Side-chain swaps in a nanobody against a MIP18 family-like protein

The starting design was a nanobody modelled with its CDR2, CDR3 and part of its framework against a MIP18 family-like domain-containing protein from the Patescibacteria group. Every structure, gain, loss and tie here was computed, not measured.

Target: MMTKQQVWDKLRKVIDPELKINIVDLGLVYKVTVGKKIHILMTLTSPGCPLAGMFEALVKHALKQLPRIDVDRDVQIELTFDPPWTSDMMSEAAKAELGF

Starting nanobody: QVQLVESGGGLVQAGGSLRLSCAASGRTFSSLNMGWFRQAPGKERDIVAAIIYGVDFTYYADSVKGRFTISRDNAKNTVYLQMNSLKPEDTAVYYCNAFQYSIAPLGSFSSWGQGTQVTVSS

Backbone model:
């Protein structure tokens, strides 16, 4: 079983291919809980996006490219918009890179 | 900008197959993220399948996995949705659209077309 810190470290290696910034620095990961499975609470930048159903698959696809994780067995991803994402949730480096 | 026209819908019995087409005009779309979406009466428009440019990723909604296949023919500027083992719950208007890809989607969709009706009888 991975530790909470190891999960956060793996998530920091998941890079948005268009923005070239990792999903943690983008402020998309709200919470990581490690128990029987790894539970990852995440969000999107817009709650009305027709792509919301694709969200879990996108993140799991990116995580599968990292060694020594079986994302289908070990990872549960939950999408929430409470609280709604805002640009203030990005790291200062990410905000500067994107012009926020 | 790209103009998208959906076609290939129709009436089909449960267990049957249809192939939907999404023809692009105005410019080549080989570098665009493309998705198929559907909207049943009284429901919101939901993504069904997508091909994402720049990464090796094809998405299917859980309700269609193993039954539907999205594909792209760049020579024809066309994206297809092969729908097999159709069920009455697949009845909807089907739309295609191009979108910017991002895990944090900061972009927007193109204009939605008219769609193509798929009706699956029991």
């Amino acid at each position: 079983m991975m530790t909470k810190q190891q999960v956060w470290d793996k998530l920091r290696k998941v890079i948005d291919p268009e923005l070239k910034i990792n999903i943690v620095d983008l402020g998309l990961v709200y919470k990581v809980t490690v128990g029987k499975k790894i539970h990852i609470l995440m969000t999107l930048t817009s709650p009305g996006c027709p792509l919301a159903g694709m969200f879990e698959a996108l993140v799991k696809h990116a995580l599968k490219q990292l060694p020594r994780i079986d994302v289908d067995r070990d990872v549960q991803i939950e999408l929430t918009f409470d609280p709604p994402w805002t640009s203030d949730m990005m790291s200062e480096a990410a905000k500067a890179e994107l012009g926020f | 900008q790209v103009q998208l026209v959906e076609s290939g819908g129709g009436l089909v019995q449960a267990g049957g197959s249809l192939r939907l087409s999404c023809a692009a005009s105005g410019r080549t779309f080989s570098s665009l993220n493309m998705g198929w979406f559907r909207q049943a009466p009284g429901k919101e428009r939901d993504i069904v399948a997508a091909i994402i440019y720049g990464v090796d990723f094809t998405y299917y909604a859980d309700s269609v996995k193993g039954r539907f296949t999205i594909s792209r023919d760049n020579a024809k500027n066309t994206v297809y949705l092969q729908m097999n083992s159709l069920k009455p719950e697949d009845t909807a208007v089907y739309y295609c659209n191009a979108f910017q890809y991002s895990i944090a989607p900061l972009g927007s969709f193109s204009s939605w077309g008219q769609g193509t009706q798929v009706t699956v009888s029991s």

Numbering runs sequentially along each chain, with no antibody scheme. The binder's Phe57 and Tyr59 in CDR2 lay along the target helix spanning Gly53 to His61, while its Phe37, Ile47, Phe99 and Phe109 gathered around target Leu51 and Met54. In CDR3, Ser102 and the Ile103 backbone hydrogen-bonded to target Asp16. Each variant was made from the best nanobody so far, called the template.

Ala50Arg + Phe99Met scored below the template. Ala50 had only grazed target Met54, and Phe99 had covered target Leu51 and Met54. The variant could not be placed reliably. A long, charged arginine probably suited this greasy patch poorly, though losing the ring may also have mattered.

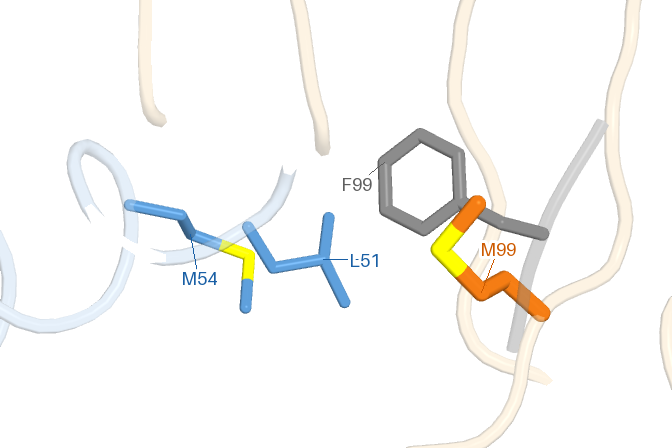
Phe99Met near target Leu51 and Met54, with the old side chain gray, the new one orange and target residues blue. Dashes in these pictures mark polar contacts in a single prediction; some don't hold up in repeat predictions, and the text doesn't count them.

Ile52Leu + Asp56Pro came out about level with the template. Leucine gave up the isoleucine's packing on target Met54, and the backbone hydrogen bond from position 56 to target His61 faded to a light touch. Neither contact seemed essential, and the template stayed.

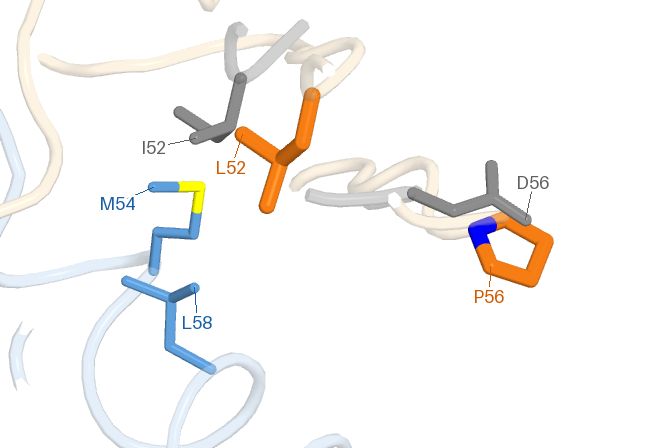
Ile52Leu + Asp56Pro with target Met54 and Leu58.

Phe57Ser + Phe99Ser came out behind in the prediction. Phe57 had rested on target Ala57, Leu58 and His61, and Phe99 on target Leu51 and Met54. No dependable pose emerged, plausibly because small polar serines could not cover the surface that the rings had buried.

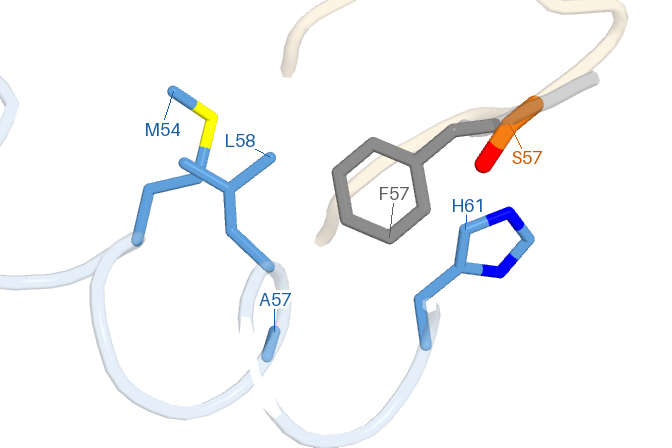
Phe57Ser, laid onto the earlier design's pose, with target Met54, Ala57, Leu58 and His61.

With Val55Ile + Asp56Pro, the prediction hardly moved, and neither swap was kept. Ile55 brushed target Leu58, where valine had made no lasting contact, and binder Ile103 slipped off target Ile23. Pro56 retained the hydrogen bond to target His61 this time, a reminder that backbone bonds can survive a change of side chain.

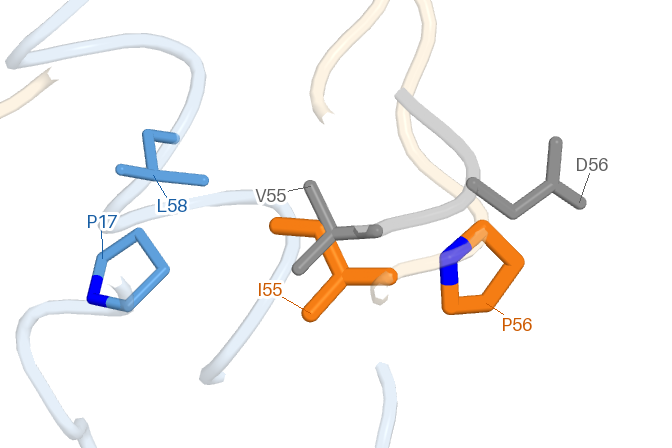
Val55Ile + Asp56Pro with target Pro17 and Leu58.

Phe99Ile + Phe109Val also roughly tied and was set aside. Ile99 still covered target Leu51 and Met54, whereas Val109 lost the ring's contacts with target Pro50 and Leu51. The pose shifted, giving binder Arg27 a salt bridge to target Glu18 but costing binder Ile103 its bond to target Asp16. Gains and losses may have cancelled.

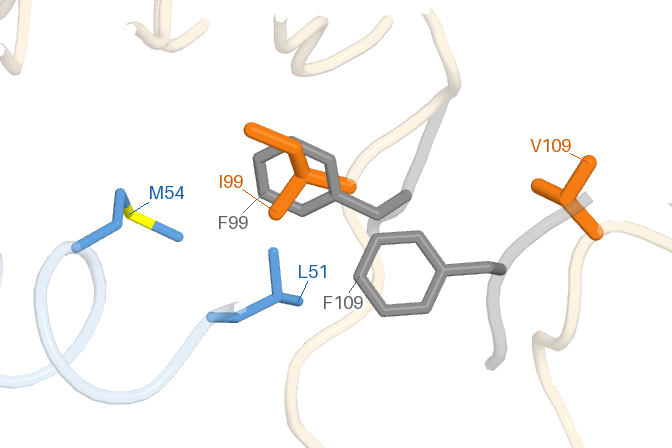
Phe99Ile + Phe109Val with target Leu51 and Met54, the old binder laid onto the new pose.

Ile103Trp + Ser108Thr scored above the template and replaced it. Isoleucine had packed against target Ile23 and Leu28. Tryptophan kept those contacts and the backbone bond to target Asp16, and also reached target Val14, Met42, Leu44, Phe55, Leu58 and Val59. The broad indole apparently filled a hydrophobic pocket that isoleucine had only entered. Position 108 made no steady contact before or after, so tryptophan was the likelier contributor, though it was not tested alone.

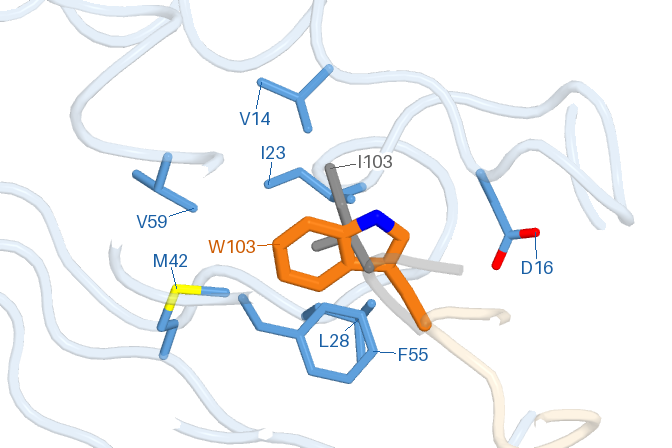
Ile103Trp with target Val14, Asp16, Ile23, Leu28, Met42, Phe55 and Val59.

Tyr59Val + Ser102Asn fell far behind in the prediction. Tyr59 had lain across target Gly53, Met54 and Ala57, while Ser102 had bonded to target Asp16 and touched Glu18. The new pose was too uncertain to read. Valine may have been too short to cover the helix, or asparagine may have fitted the target loop badly.

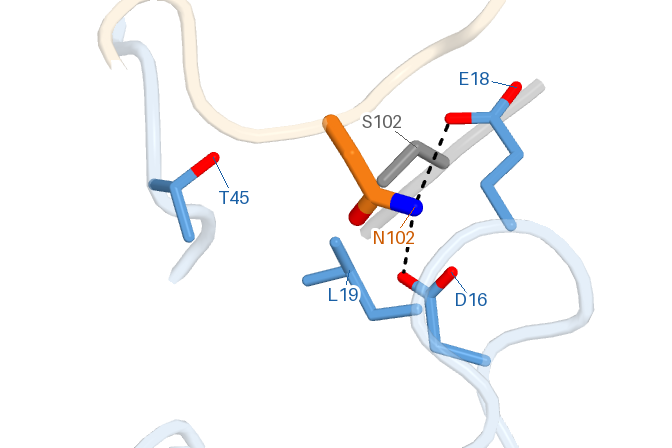
Ser102Asn with target Asp16, Glu18, Leu19 and Thr45.

Val55Ile + Ala104Val came out ahead in the prediction, and both swaps were carried forward. In the template, Ala104 had offered just a backbone bond to target Asp16. Valine kept it and added packing on target Leu26, Leu28, Thr45 and Trp85, suggesting that its extra methyl groups filled spare room beside the tryptophan. Ile55 again only brushed target Leu58.

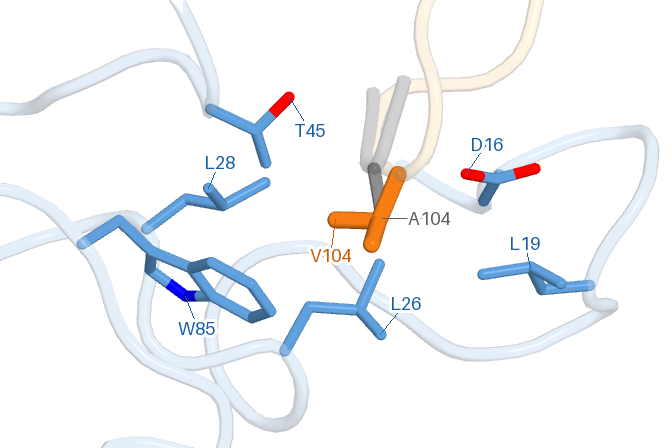
Ala104Val with target Asp16, Leu26, Leu28, Thr45 and Trp85.

Ala50Met + Tyr59Phe scored below this new template. Methionine turned alanine's glancing contact into packing on target Leu51 and Met54, and Phe59 covered the same helix residues as tyrosine. Meanwhile, binder Phe37 left target Pro50 and Leu51, and binder Ile47 lost a backbone bond to that proline. Crowding by methionine or the missing hydroxyl could have been responsible.

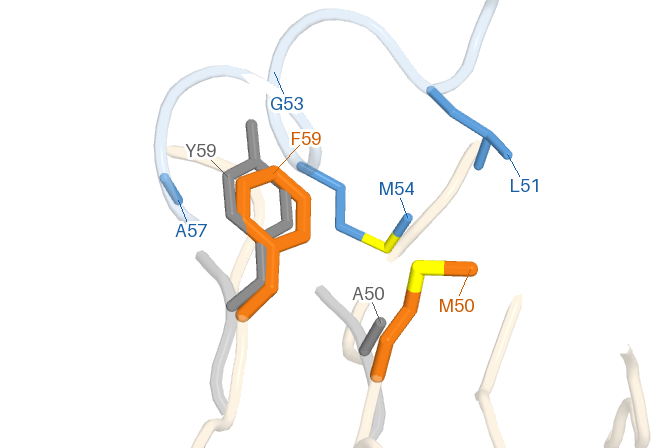
Ala50Met + Tyr59Phe with target Leu51, Gly53, Met54 and Ala57.

The prediction put Asp56Tyr + Tyr101Trp behind the template. Tyr56 lost the aspartate's faint contact with target His61, and Trp101 met the same target residues as tyrosine: Pro17, Met54, Phe55 and Leu58. The larger ring thus found no new partners and may have nudged its neighbours, since binder Trp103 lost touch with target Val14.

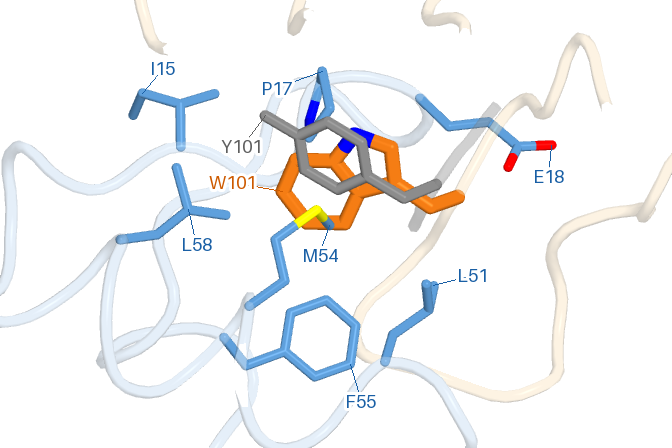
Tyr101Trp with target Pro17, Met54, Phe55 and Leu58.

Ala50Met + Gly107Tyr scored far below the template. Met50 again pressed on target Leu51 and Met54 while framework contacts fell away. Gly107 had skimmed target Leu51, and tyrosine merely skimmed target Glu18 instead, leaving its ring with little to do. Every variant that enlarged Ala50 had now lost ground, which suggested limited room there, although each carried a second swap.

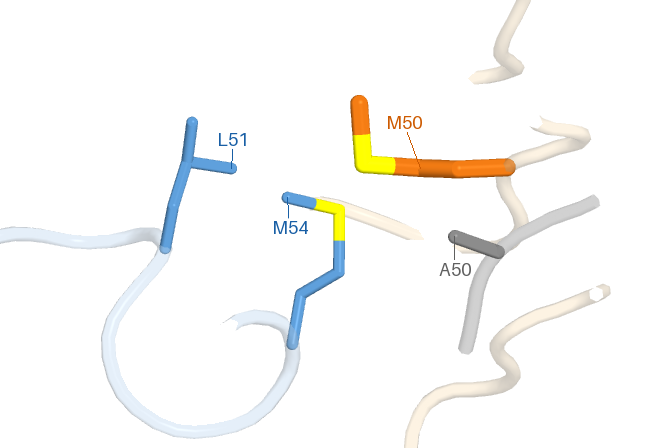
Ala50Met with target Leu51 and Met54.

Tyr101Ser + Ser102Asn came out behind in the prediction. Ser101 traded the ring's packing on target Pro17, Met54, Phe55 and Leu58 for hydrogen bonds to target Asp16 and Glu18. Asn102 leaned on target Pro17 without serine's bond to Asp16, and binder Val104 lost its own bond to that aspartate. The new polar contacts apparently did not repay what was lost.

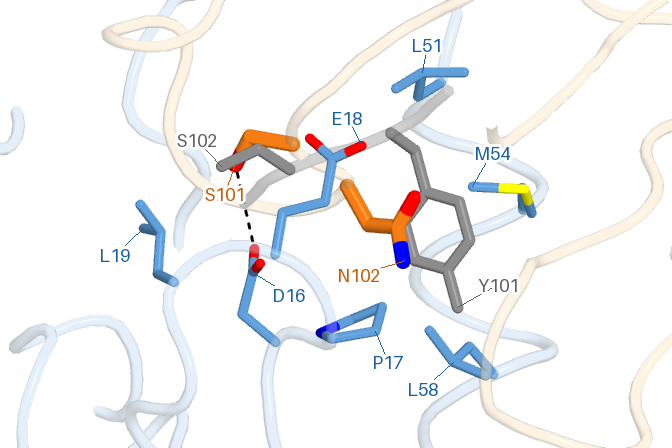
Tyr101Ser + Ser102Asn with target Asp16, Pro17, Glu18, Met54 and Leu58.

Tyr101Phe + Trp103Phe scored below the template too. Phe101 preserved tyrosine's packing, and Phe103 held much of the pocket but no longer reached target Val14. Several hydrogen bonds were gained, so the contacts did not fully explain the result. The smaller ring at 103 may simply have filled the pocket less snugly.

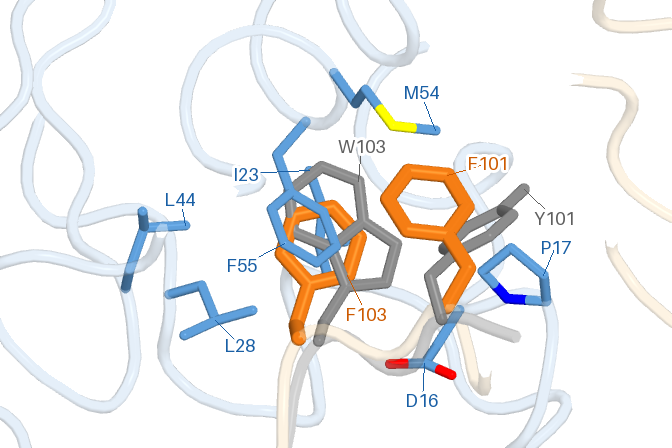
Tyr101Phe + Trp103Phe with target Pro17, Ile23, Leu28, Leu44 and Phe55.

Phe57Val + Phe99His landed far behind in the prediction. No trustworthy pose remained to show the new contacts. Valine offered less surface than the ring that had covered target Ala57, Leu58 and His61, and histidine brought polar nitrogens to a position that had faced target Leu51 and Met54. Either could have spoiled the hydrophobic fit.

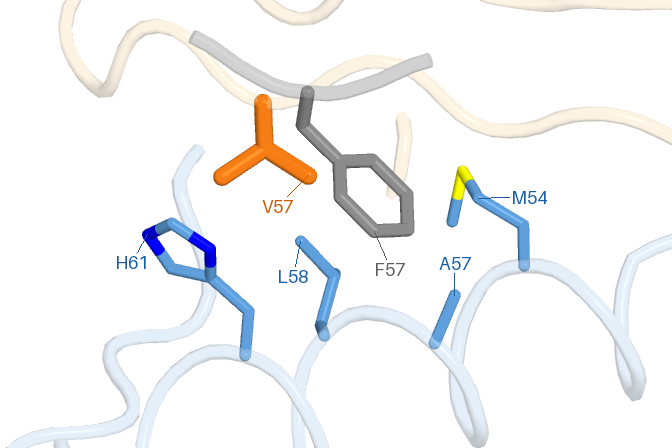
Phe57Val with target Met54, Ala57, Leu58 and His61.

Trp103Leu + Val104Ala scored below the template. Of tryptophan's packing partners, leucine retained only target Leu28, and its backbone bonded to target Thr45 instead of Asp16. Ala104 kept none of valine's steady contacts, and binder Ser102 let go of target Asp16 and Glu18. Shrinking both side chains seemed to unseat this stretch of CDR3.

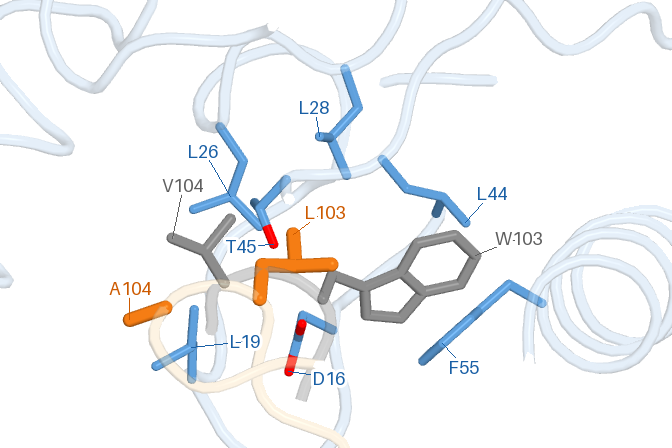
Trp103Leu + Val104Ala with target Asp16, Leu26, Leu28, Leu44 and Thr45.

Pro105Met + Gly107Ile came out far ahead in the prediction and became the template. Proline had hardly reached target Thr45, whereas methionine lay against target Glu18. Ile107 turned glycine's slight contact into packing on target Leu51 and Phe55, a natural match for a branched hydrocarbon. Binder Val104 also gained packing on target Leu19 and a backbone bond to Thr45, so the loop may have settled better overall. Binder Phe37's packing and Ile47's backbone bond disappeared here too, so their loss alone was unlikely to explain the earlier setbacks.

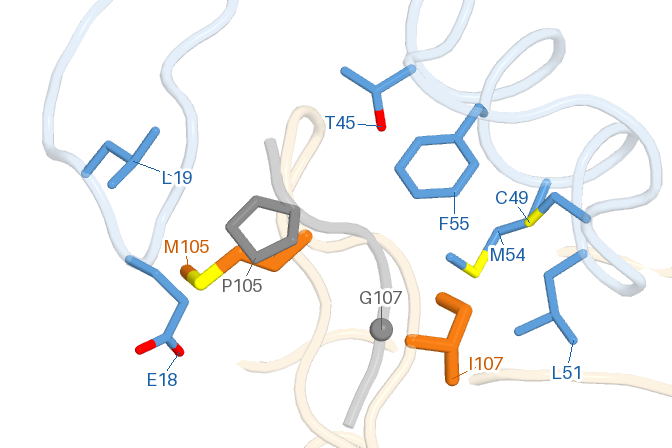
Pro105Met + Gly107Ile with target Glu18, Thr45, Leu51 and Phe55.

Ser102Lys + Trp103Met scored far below that template. Lysine lay against target Glu18 and Leu19 but lost serine's hydrogen bond to Asp16 and formed no salt bridge. Met103 kept target Asp16, Ile23 and Phe55 while giving up the rest of the pocket. A slim, flexible chain was probably a poor substitute for the indole.

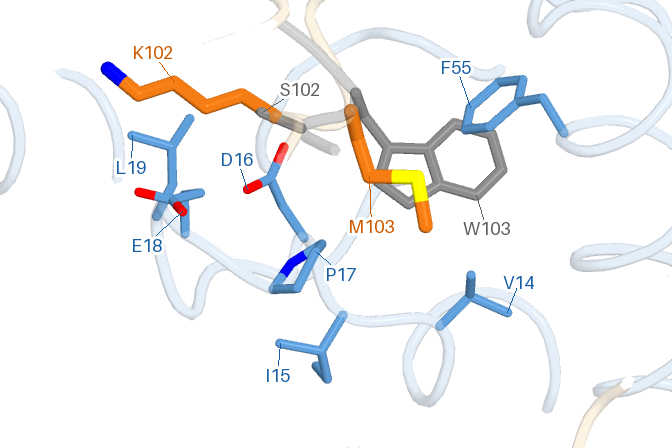
Ser102Lys + Trp103Met with target Val14, Asp16, Glu18, Leu19 and Phe55.

The best design overall carried Val55Ile + Ile103Trp + Ala104Val + Pro105Met + Gly107Ile + Ser108Thr. It scored far above the start, with a confidently predicted interface.

Final nanobody: QVQLVESGGGLVQAGGSLRLSCAASGRTFSSLNMGWFRQAPGKERDIVAAIIYGIDFTYYADSVKGRFTISRDNAKNTVYLQMNSLKPEDTAVYYCNAFQYSWVMLITFSSWGQGTQVTVSS

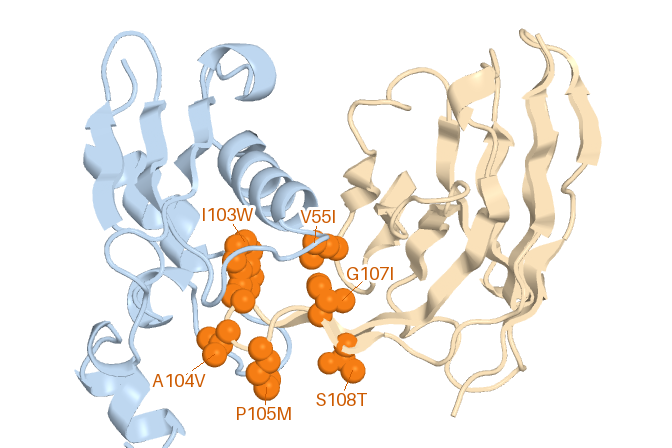
The final complex, with the target pale blue, the binder pale orange and side chains that differ from the start as orange spheres.

Against this target, the predictions favored a CDR3 that filled hydrophobic space. Its centre was Trp103, in the pocket lined by target Val14, Ile23, Leu28, Leu44 and Phe55. Val104 packed beside it, Met105 lay on target Glu18, and Ile107 covered target Leu51 and Phe55. A small serine at binder position 102 supplied a hydrogen bond to target Asp16. Along the target helix, the favored designs kept aromatic rings at binder positions 57, 59 and 101, plus a hydrophobic residue at 99.

The predictions went against variants that shrank Trp103, removed those aromatic rings, lengthened Ser102, made position 99 polar or enlarged Ala50. Since the swaps came in pairs, these preferences remained inferences, but added contacts seemed to help mainly when the CDR3 pocket packing was also preserved.